# Designing a Helical Minibinder Against an Enoyl-CoA Hydratase

The target was an enoyl-CoA hydratase from unclassified Desulfobacteraceae, a member of a family that adds water across the double bond of enoyl-CoA thioesters. The site posed a mixed chemical problem. A greasy strip of leucine, alanine, isoleucine and methionine ran along its helices and called for nonpolar side chains, while acidic and basic residues stood around that strip and called for partners of opposite charge. Every structure and every outcome below was computed; none was measured.

Target sequence: MGKIGLFPGFGAAWLYPRAMGVAKALELLFTGDLLEAEEAKEIGMVNKLASTEELEGVTMSLARKIADGPPIAIRLMKAQVYKGLGLDLATALDEAAFCESITLASKDHLEGITAFREKRKPSFEGN

Starting binder sequence: SDNDAAMAEVALMPQFTVFDAFALPGGKGQAEKALDQLEDAMKKIRKVLRKSGGRVTPKVMREIASLLRAFMRQVEDDQ

Backbone model:
């Protein structure tokens, strides 16, 4: 994109810093250099490499794992990962304690413990 | 190659879309609906990639981003 004077409309300016850090993101965007697929995996940009034919399956597998998870905990984890990019550690730890207290009191936490002890899949309801 | 690098970029967009869509508030029924809607979007993405012969051009990347954006709007409208 940088080599042809084009701002990438697919959201690279948001995606790249979150996947690889600001410095590498700016390098790729400014130079227009390509990131090889194996390098992308090695630096943590993608969780799994996928061919054109594998992409749907990999994406749907990830989505189902998250969809079957505890919604309260997942919402708080996402919020705190993104918010934490702008927090100092002491503040982030204080917020983690609040988030932990919320999930400890949840019915989903009890279901998670119960299902683990019963060696079955949990059924989370978001409460 | 250039296409292999572009496929890594293609993989990134659905990955972050999943994080956004499935961390939104909602009950189990909304999650299952979002899974169905994601499957439909991913089928359309597969068709776009097949029609391009597996080539990922800037036009193809914009089409994929548009399909994922449309999916996210559906999920957000269901909140």
């Amino acid at each position: 994109m940088g080599k042809i004077g084009l701002f990438p409309g697919f959201g690279a300016a948001w995606l790249y810093p979150r996947a690889m850090g600001v410095a590498k993101a700016l390098e790729l965007l400014f130079t227009g250099d390509l990131l090889e697929a194996e390098e992308a995996k090695e630096i943590g940009m993608v969780n799994k490499l996928a061919s054109t034919e594998e992409l749907e399956g990999v994406t749907m597998s990830l989505a189902r794992k998250i969809a079957d998870g505890p919604p309260i905990a997942i919402r708080l984890m996402k919020a705190q990962v993104y918010k934490g990019l702008g927090l100092d550690l002491a503040t982030a730890l204080d917020e983690a304690a609040f988030c932990e207290s919320i999930t400890l009191a949840s019915k989903d936490h009890l279901e998670g413990i119960t299902a683990f002890r019963e060696k079955r899949k949990p059924s989370f309801e978001g409460n | 190659s250039d296409n292999d690098a572009a496929m890594a970029e293609v993989a990134l967009m659905p990955q972050f879309t999943v994080f956004d869509a499935f961390a939104l508030p909602g009950g189990k029924g909304q999650a299952e609906k979002a899974l169905d809607q994601l499957e439909d979007a991913m089928k359309k993405i597969r068709k776009v990639l097949r029609k391009s012969g597996g080539r990922v051009t800037p036009k193809v990347m914009r089409e994929i981003a548009s399909l994922l954006r449309a999916f996210m709007r559906q999920v957000e409208d269901d909140q």

The 79-residue binder was a bundle of three helices. In the starting model, helix 1 laid L12, F16, V18, F19 and F22 on the target's nonpolar residues, among them L15, L62, A63 and I66. Helix 2 added L35, L38 and M42, flanked by charged residues: E32 paired with the target's R64, R46 with E56, and R50 with E53. Helix 3 touched the target only lightly, near F10. Each mutant below carried two edits and was compared with the parent sequence, the best design up to that point.

## 1. D2K and Q15R

Bearing the D2K and Q15R substitutions, the binder was predicted to bind the target far less strongly, and the parent sequence was kept. Both residues sat on helix 1. D2 had packed against the target's L34, and the side chain of Q15 had hydrogen-bonded to the backbone of N47. With both edits in place, the model found no reliable placement for the binder. Loss of the Q15 hydrogen bond may have contributed, but the two edits were not separated.

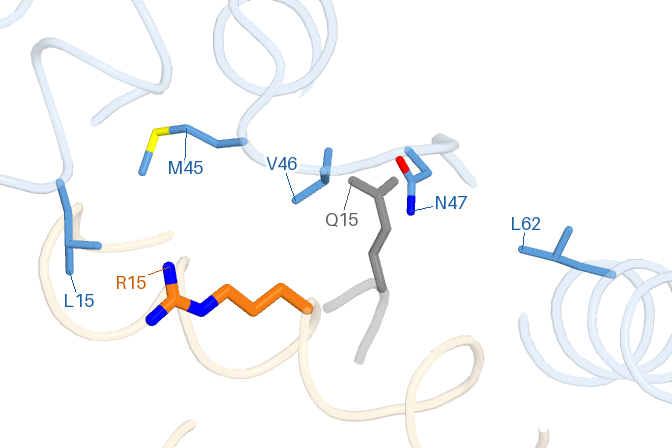
Close-up of Q15R, with the old side chain in gray, the new one in orange and target residues L15, M45, V46, N47 and L62 in blue. Dashes in these pictures mark polar contacts in a single prediction; a bond that most other predictions lack is treated as absent in the text.

## 2. F16Q and M61F

Set against the parent sequence, the F16Q and M61F pair was predicted to match it, so neither edit was carried forward. On helix 1, F16 had packed on the target's W14, L15 and R18; Q16 kept only L15 but hydrogen-bonded to Y82. On helix 3, M61 had rested on F10, and F61 held no steady contact. The new polar contact may have offset the lost aromatic packing.

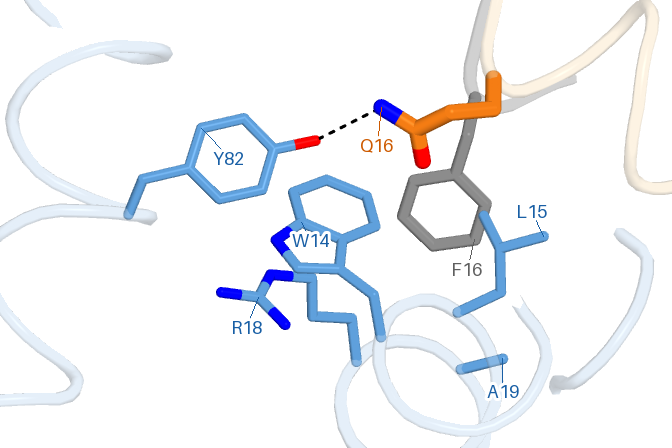
Close-up of F16Q, with target residues W14, L15, R18, A19 and Y82 drawn.

## 3. E9Q and G26K

As a result of E9Q and G26K, predicted affinity increased, and both edits entered the parent sequence. E9, on helix 1, had hydrogen-bonded to and packed on the target's Y16; Q9 only grazed M1, L34 and M45. G26, in the loop between helices 1 and 2, had touched nothing steadily, whereas K26 came near P71, R75, E125 and G126. Attraction between K26 and E125 may have helped, although R75 was also close. The contacts did not fully explain the gain, since L12, M13 and F16 each lost one.

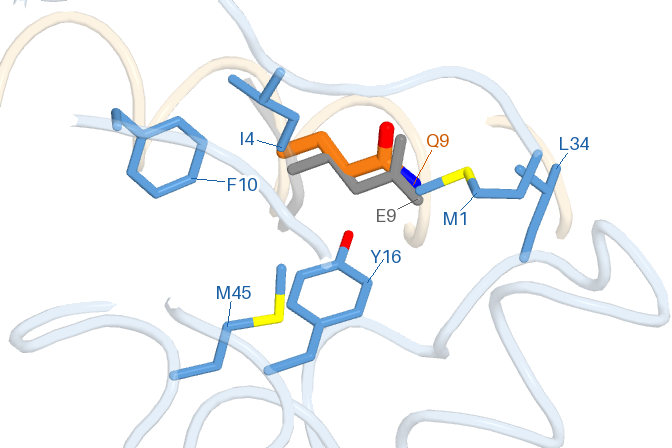
Close-up of E9Q, with target residues M1, I4, F10, Y16, L34 and M45 drawn.

## 4. L24M and L35I

The computed effect of L24M and L35I on binding was null, and the parent sequence stood. At the end of helix 1, the backbone of L24 had hydrogen-bonded to the target's R75; M24 merely brushed that residue. On helix 2, I35 packed on A63, R64 and A67 just as L35 had. Isoleucine is about as large and as nonpolar as leucine, which probably explains why that surface stayed covered.

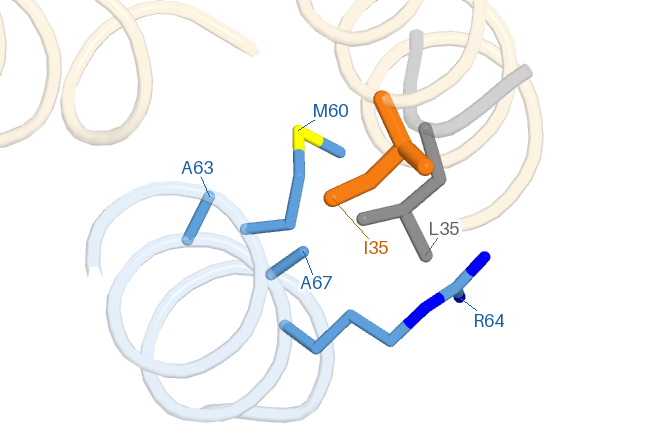
Close-up of L35I, with target residues M60, A63, R64 and A67 drawn.

## 5. P25T and L49M

Bearing the P25T and L49M substitutions, the binder was predicted to bind the target more strongly, and both edits were carried forward. In the loop, P25 had made slight contact with the target's P71, and T25 touched P71 and R75 just as lightly. Near the end of helix 2, L49 had packed on T52; M49 kept that contact and added L55. The longer, flexible methionine probably covered more nonpolar surface, though the pair was not split.

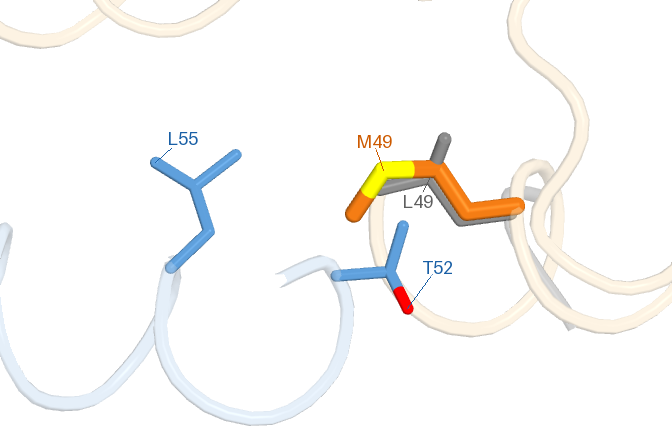
Close-up of L49M, with target residues T52 and L55 drawn.

## 6. L35Q and A65L

Set against the parent sequence, the L35Q and A65L pair was predicted to underperform it by a wide margin and was dropped. L35 had packed on the target's A63, R64 and A67 from the middle of helix 2, while A65, on helix 3, had only skimmed L6. The mutant's binding pose could not be modelled with confidence. A polar amide in place of leucine was probably a poor match for the alanines, but A65L may have shared the blame.

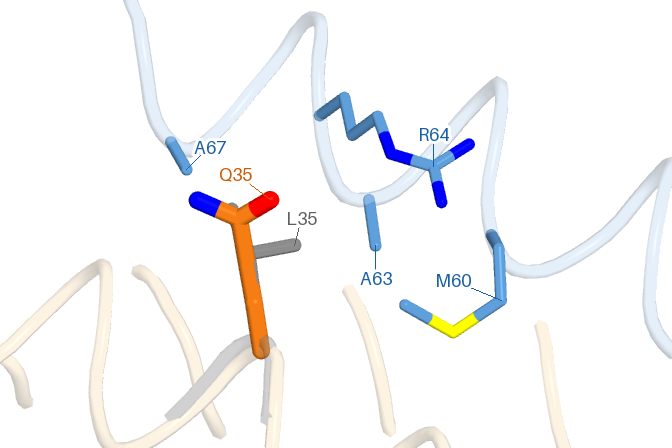
Close-up of L35Q, with target residues M60, A63, R64 and A67 drawn.

## 7. L12D and L38V

As a result of L12D and L38V, predicted affinity decreased greatly, and the parent sequence remained. L12, on helix 1, had packed among the target's F7, Y16, M45 and V46. L38, on helix 2, had covered M60. Neither replacement could be placed dependably. The likelier cause was a negative charge at position 12, where the surroundings were largely nonpolar, but the effect of the shorter V38 was not tested alone.

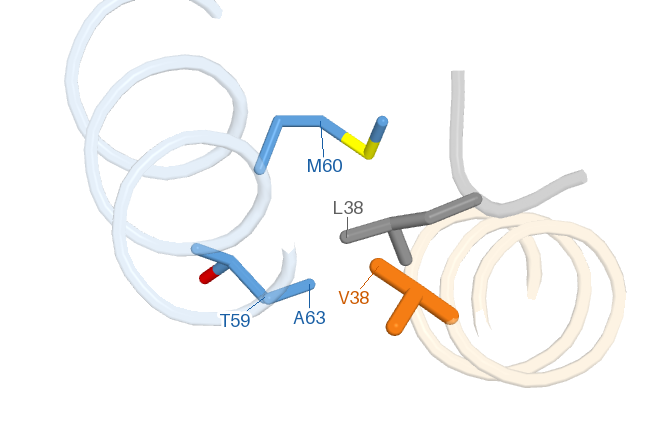
Close-up of L38V, with target residues T59, M60 and A63 drawn.

## 8. V18L and R46H

The computed effect of V18L and R46H on binding was strongly unfavorable, and neither edit was kept. On helix 1, L18 still packed on the target's L62 and A63, as V18 had. On helix 2, R46 had formed salt bridges with E53 and E56; H46 hydrogen-bonded to E53 and packed on T52. M7, P14 and F19 each lost a contact as well. Weaker charge pairing at position 46 may account for part of the drop.

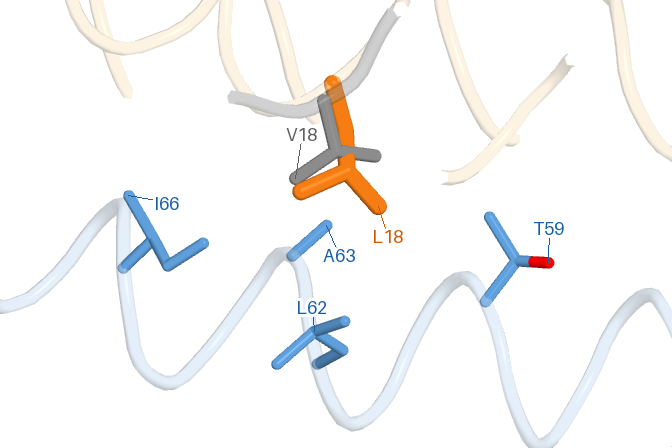
Close-up of V18L, with target residues T59, L62, A63 and I66 drawn.

## 9. V10I and A31L

Bearing the V10I and A31L substitutions, the binder was predicted to bind the target far less strongly, and the parent sequence was retained. V10, on helix 1, had lain at the edge of contact with the target's L55. A31, near the start of helix 2, had packed directly on A67. The model gave no trustworthy pose for the mutant. The larger side chain at position 31 may have been too bulky for this close helix-to-helix contact.

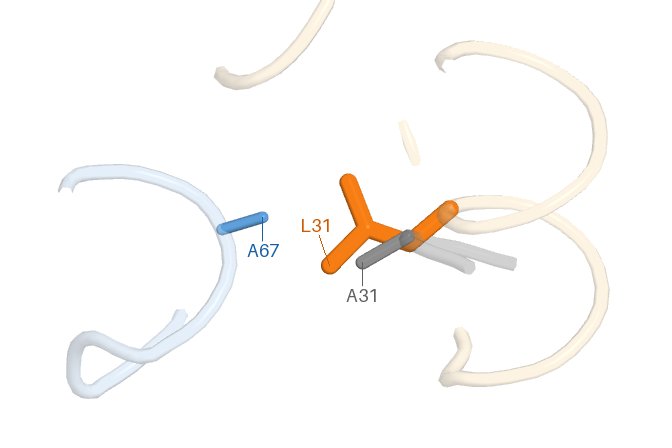
Close-up of A31L, with target residue A67 drawn.

## 10. A31V and M61L

Set against the parent sequence, the A31V and M61L pair was predicted to underperform it by a wide margin, and neither edit was adopted. V31 still packed on the target's A67, as A31 had. On helix 3, M61 had only grazed I4, and L61 held nothing steadily. Elsewhere, Q15 lost its hydrogen bond to the backbone of M45, and V18 and F19 both came off L62. Added bulk at position 31 may have disturbed these neighbors.

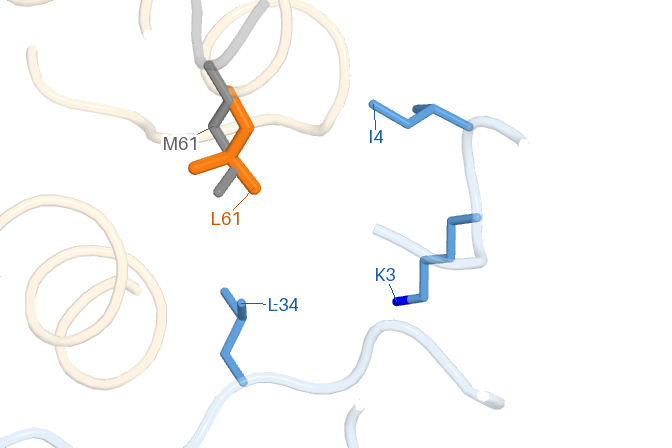
Close-up of M61L, with target residues K3, I4 and L34 drawn.

## 11. L35S and M49F

As a result of L35S and M49F, predicted affinity decreased greatly, and the parent sequence was unchanged. Both positions lay on helix 2, where L35 had covered the target's A63, R64 and A67 and M49 had packed on T52 and L55. No dependable pose emerged for the mutant. Serine is small and polar, so it probably could not replace the nonpolar cover that leucine gave; the share due to F49 remained unknown.

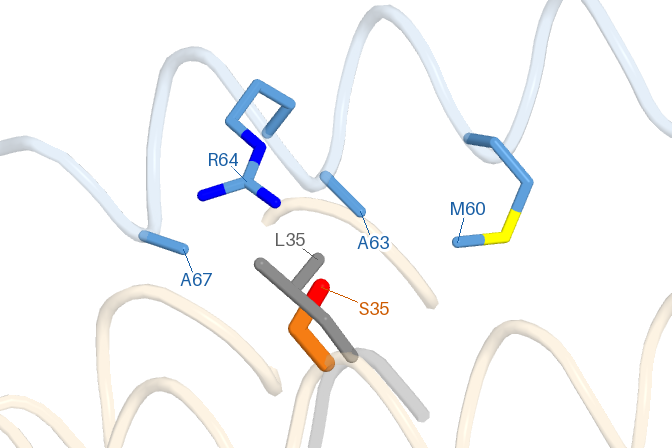
Close-up of L35S, with the variant laid onto the earlier design's pose and target residues M60, A63, R64 and A67 drawn.

## 12. F16L and E32Q

The computed effect of F16L and E32Q on binding was unfavorable, and the parent sequence stood. F16 had packed on the target's L15, whereas L16 only brushed Y82. On helix 2, E32 had formed a salt bridge with R64 despite the like charge of nearby D68; Q32 made no steady contact. Losing the charge that paired with R64 was a plausible cause, though F16L may have contributed.

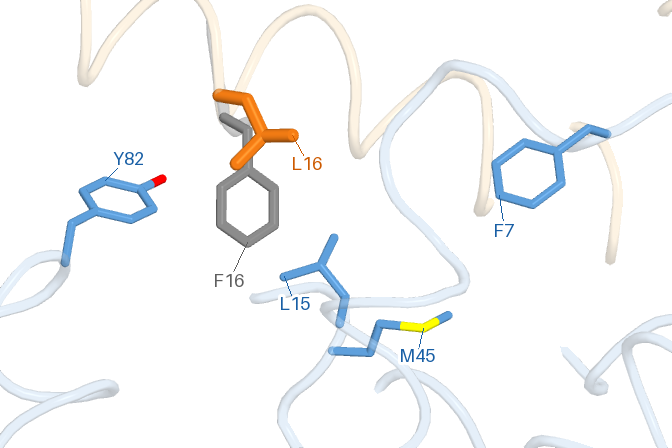
Close-up of F16L, with target residues F7, L15, M45 and Y82 drawn.

## 13. Q15R and A31V

Bearing the Q15R and A31V substitutions, the binder was predicted to bind the target far less strongly, and both edits were discarded. The side chain of Q15 had hydrogen-bonded to the backbone of the target's M45 and N47; R15 held no steady contact. V31 stayed on A67, but the whole binder shifted, and A5, M7 and L12 each lost a contact. Arginine's extra size and charge may have been unsuited to the place glutamine had filled.

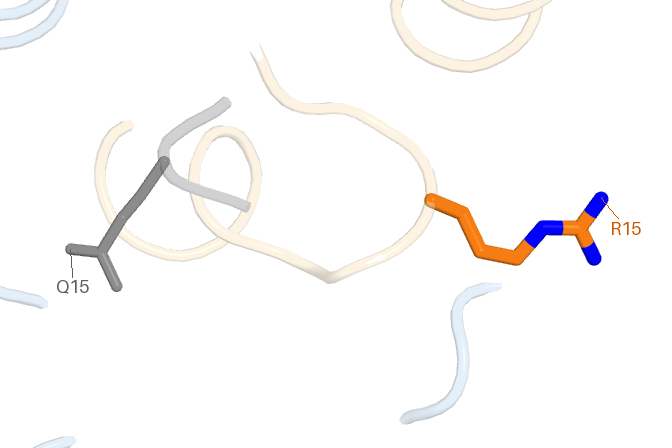
Close-up of Q15R, with the old binder laid onto the new pose and no target residue close enough to be drawn.

## 14. A23D and M42I

Set against the parent sequence, the A23D and M42I pair was predicted to underperform it by a wide margin and went no further. At the end of helix 1, A23 had packed on the target's K78, and D23 added a salt bridge to it. On helix 2, M42 had packed on L55, E56 and T59; I42 gave up L55 and reached M60. The binder also shifted, and M7, Q9 and P14 lost contacts. The local changes alone did not explain so large a drop.

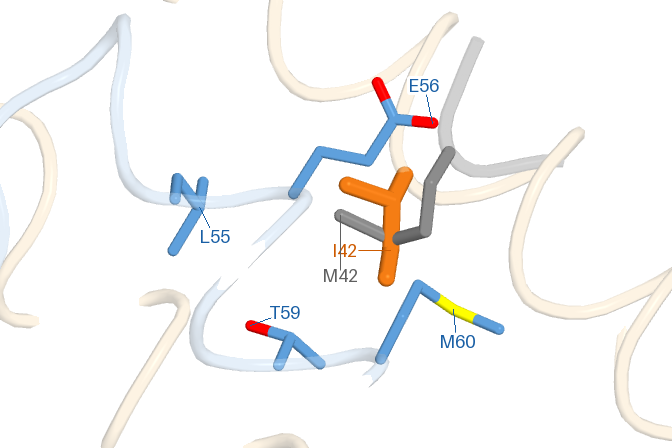
Close-up of M42I, with target residues L55, E56, T59 and M60 drawn.

## 15. K43M and R50L

As a result of K43M and R50L, predicted affinity decreased greatly, and the parent sequence was kept. Both edits removed a positive charge from helix 2. R50 had formed a salt bridge with the target's E53, and L50 touched nothing steadily. K43 had only approached E56, and M43 did the same. Losing positive charge opposite these two glutamates probably weakened the predicted binding, but the edits were not tested apart.

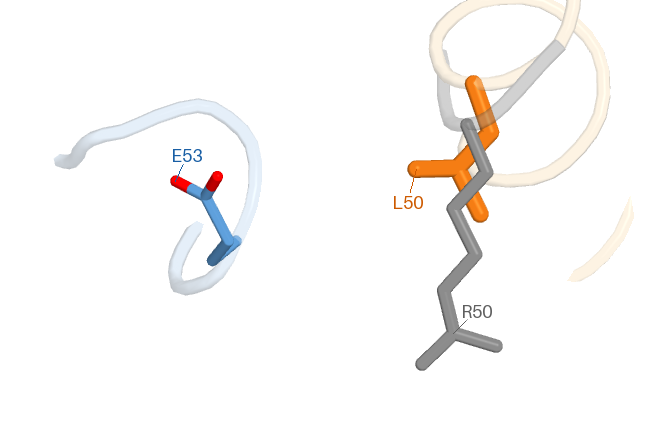
Close-up of R50L, with target residue E53 drawn.

## 16. P14I and T25P

The computed effect of P14I and T25P on binding was favorable, and both edits were carried forward, the second restoring the original loop proline. On helix 1, I14 packed on the target's L55 and T59, exactly as P14 had. P25 still only skimmed P71 and R75. Around them, Q9 gained a hydrogen bond to the backbone of F10, and L12 picked up L15 and A19, while A5 and A8 lost contacts. The edited positions' own contacts did not explain the gain; these neighboring changes may have.

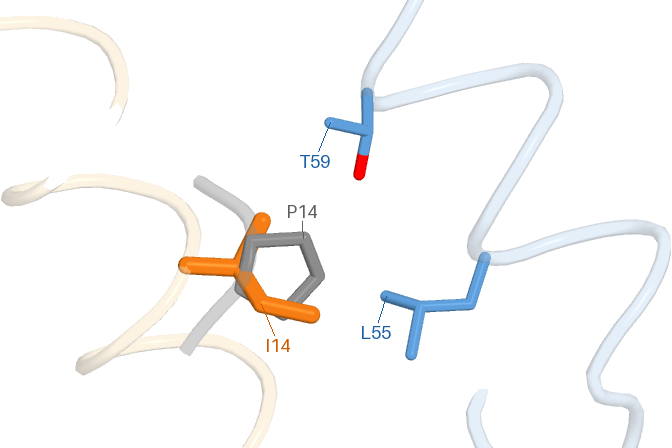
Close-up of P14I, with target residues L55 and T59 drawn.

## 17. D2Q and M42L

Bearing the D2Q and M42L substitutions, the binder was predicted to bind the target with unchanged strength, and the parent sequence remained. D2 had barely reached the target's L34, whereas Q2 packed on it. L42 kept the contacts of M42 with E56 and T59 but exchanged L55 for M60. Leucine is nonpolar and similar in size to methionine, which may be why the substitution was tolerated here.

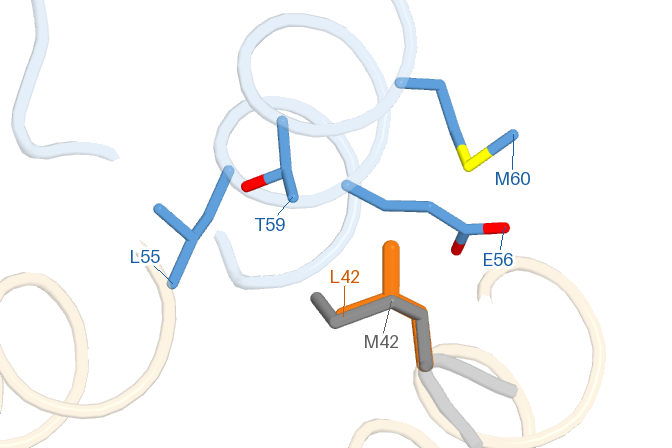
Close-up of M42L, with target residues L55, E56, T59 and M60 drawn.

## 18. K26Y and M42D

Set against the parent sequence, the K26Y and M42D pair was predicted to underperform it, and neither edit was retained. In the loop, K26 had hovered near the target's P71, R75, E125 and G126; Y26 packed on R75 alone. On helix 2, D42 lost L55 and T59 and placed its negative charge beside E56. Repulsion between those like charges probably contributed, although K26Y was not examined separately.

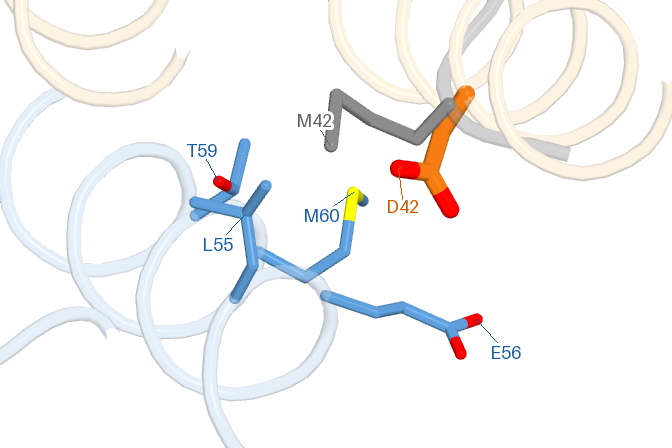
Close-up of M42D, with target residues L55, E56, T59 and M60 drawn.

## The final design

The best design overall was the mutant that introduced P14I and T25P. Relative to the start it carried E9Q, P14I, G26K and L49M, and it was predicted to bind far more strongly.

Final binder sequence: SDNDAAMAQVALMIQFTVFDAFALPKGKGQAEKALDQLEDAMKKIRKVMRKSGGRVTPKVMREIASLLRAFMRQVEDDQ

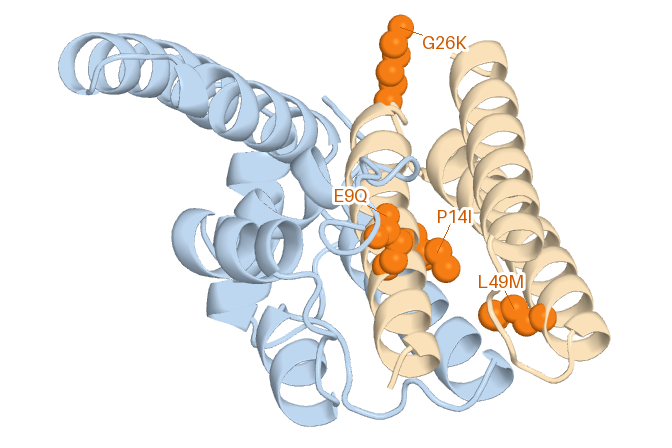
The whole final complex, with the target in pale blue, the binder in pale orange and the side chains that differ from the start shown as orange spheres.

## What this target wants from a binder

The predictions favored a nonpolar core spread over two helices. On helix 1, L12, I14, F16, V18, F19 and F22 covered the strip from L15 to A67; on helix 2, L35, L38, M42 and M49 continued it. Position 35 appeared to need a large nonpolar side chain: isoleucine was tolerated, while both mutants with a polar residue there fared far worse. Position 42 accepted leucine, but the mutants with isoleucine or aspartate lost ground. F16 was less clear-cut, since the pair containing glutamine held level and the pair containing leucine fell.

Around that core, the predictions favored matched charges: E32 for the target's R64, R46 for E56, R50 for E53 and D20 for K78. Every mutant that altered one of the first three fared worse, always alongside a second edit. Q15 appeared best left as glutamine, since both mutants carrying arginine there dropped sharply.

The predictions spoke against bulk at position 31, where alanine met A67 and all three mutants with valine or leucine fell far behind. They also spoke against negative charge at position 12 and beside E56. Because edits were always made in pairs, these remain lessons about likely causes, not proofs for single residues.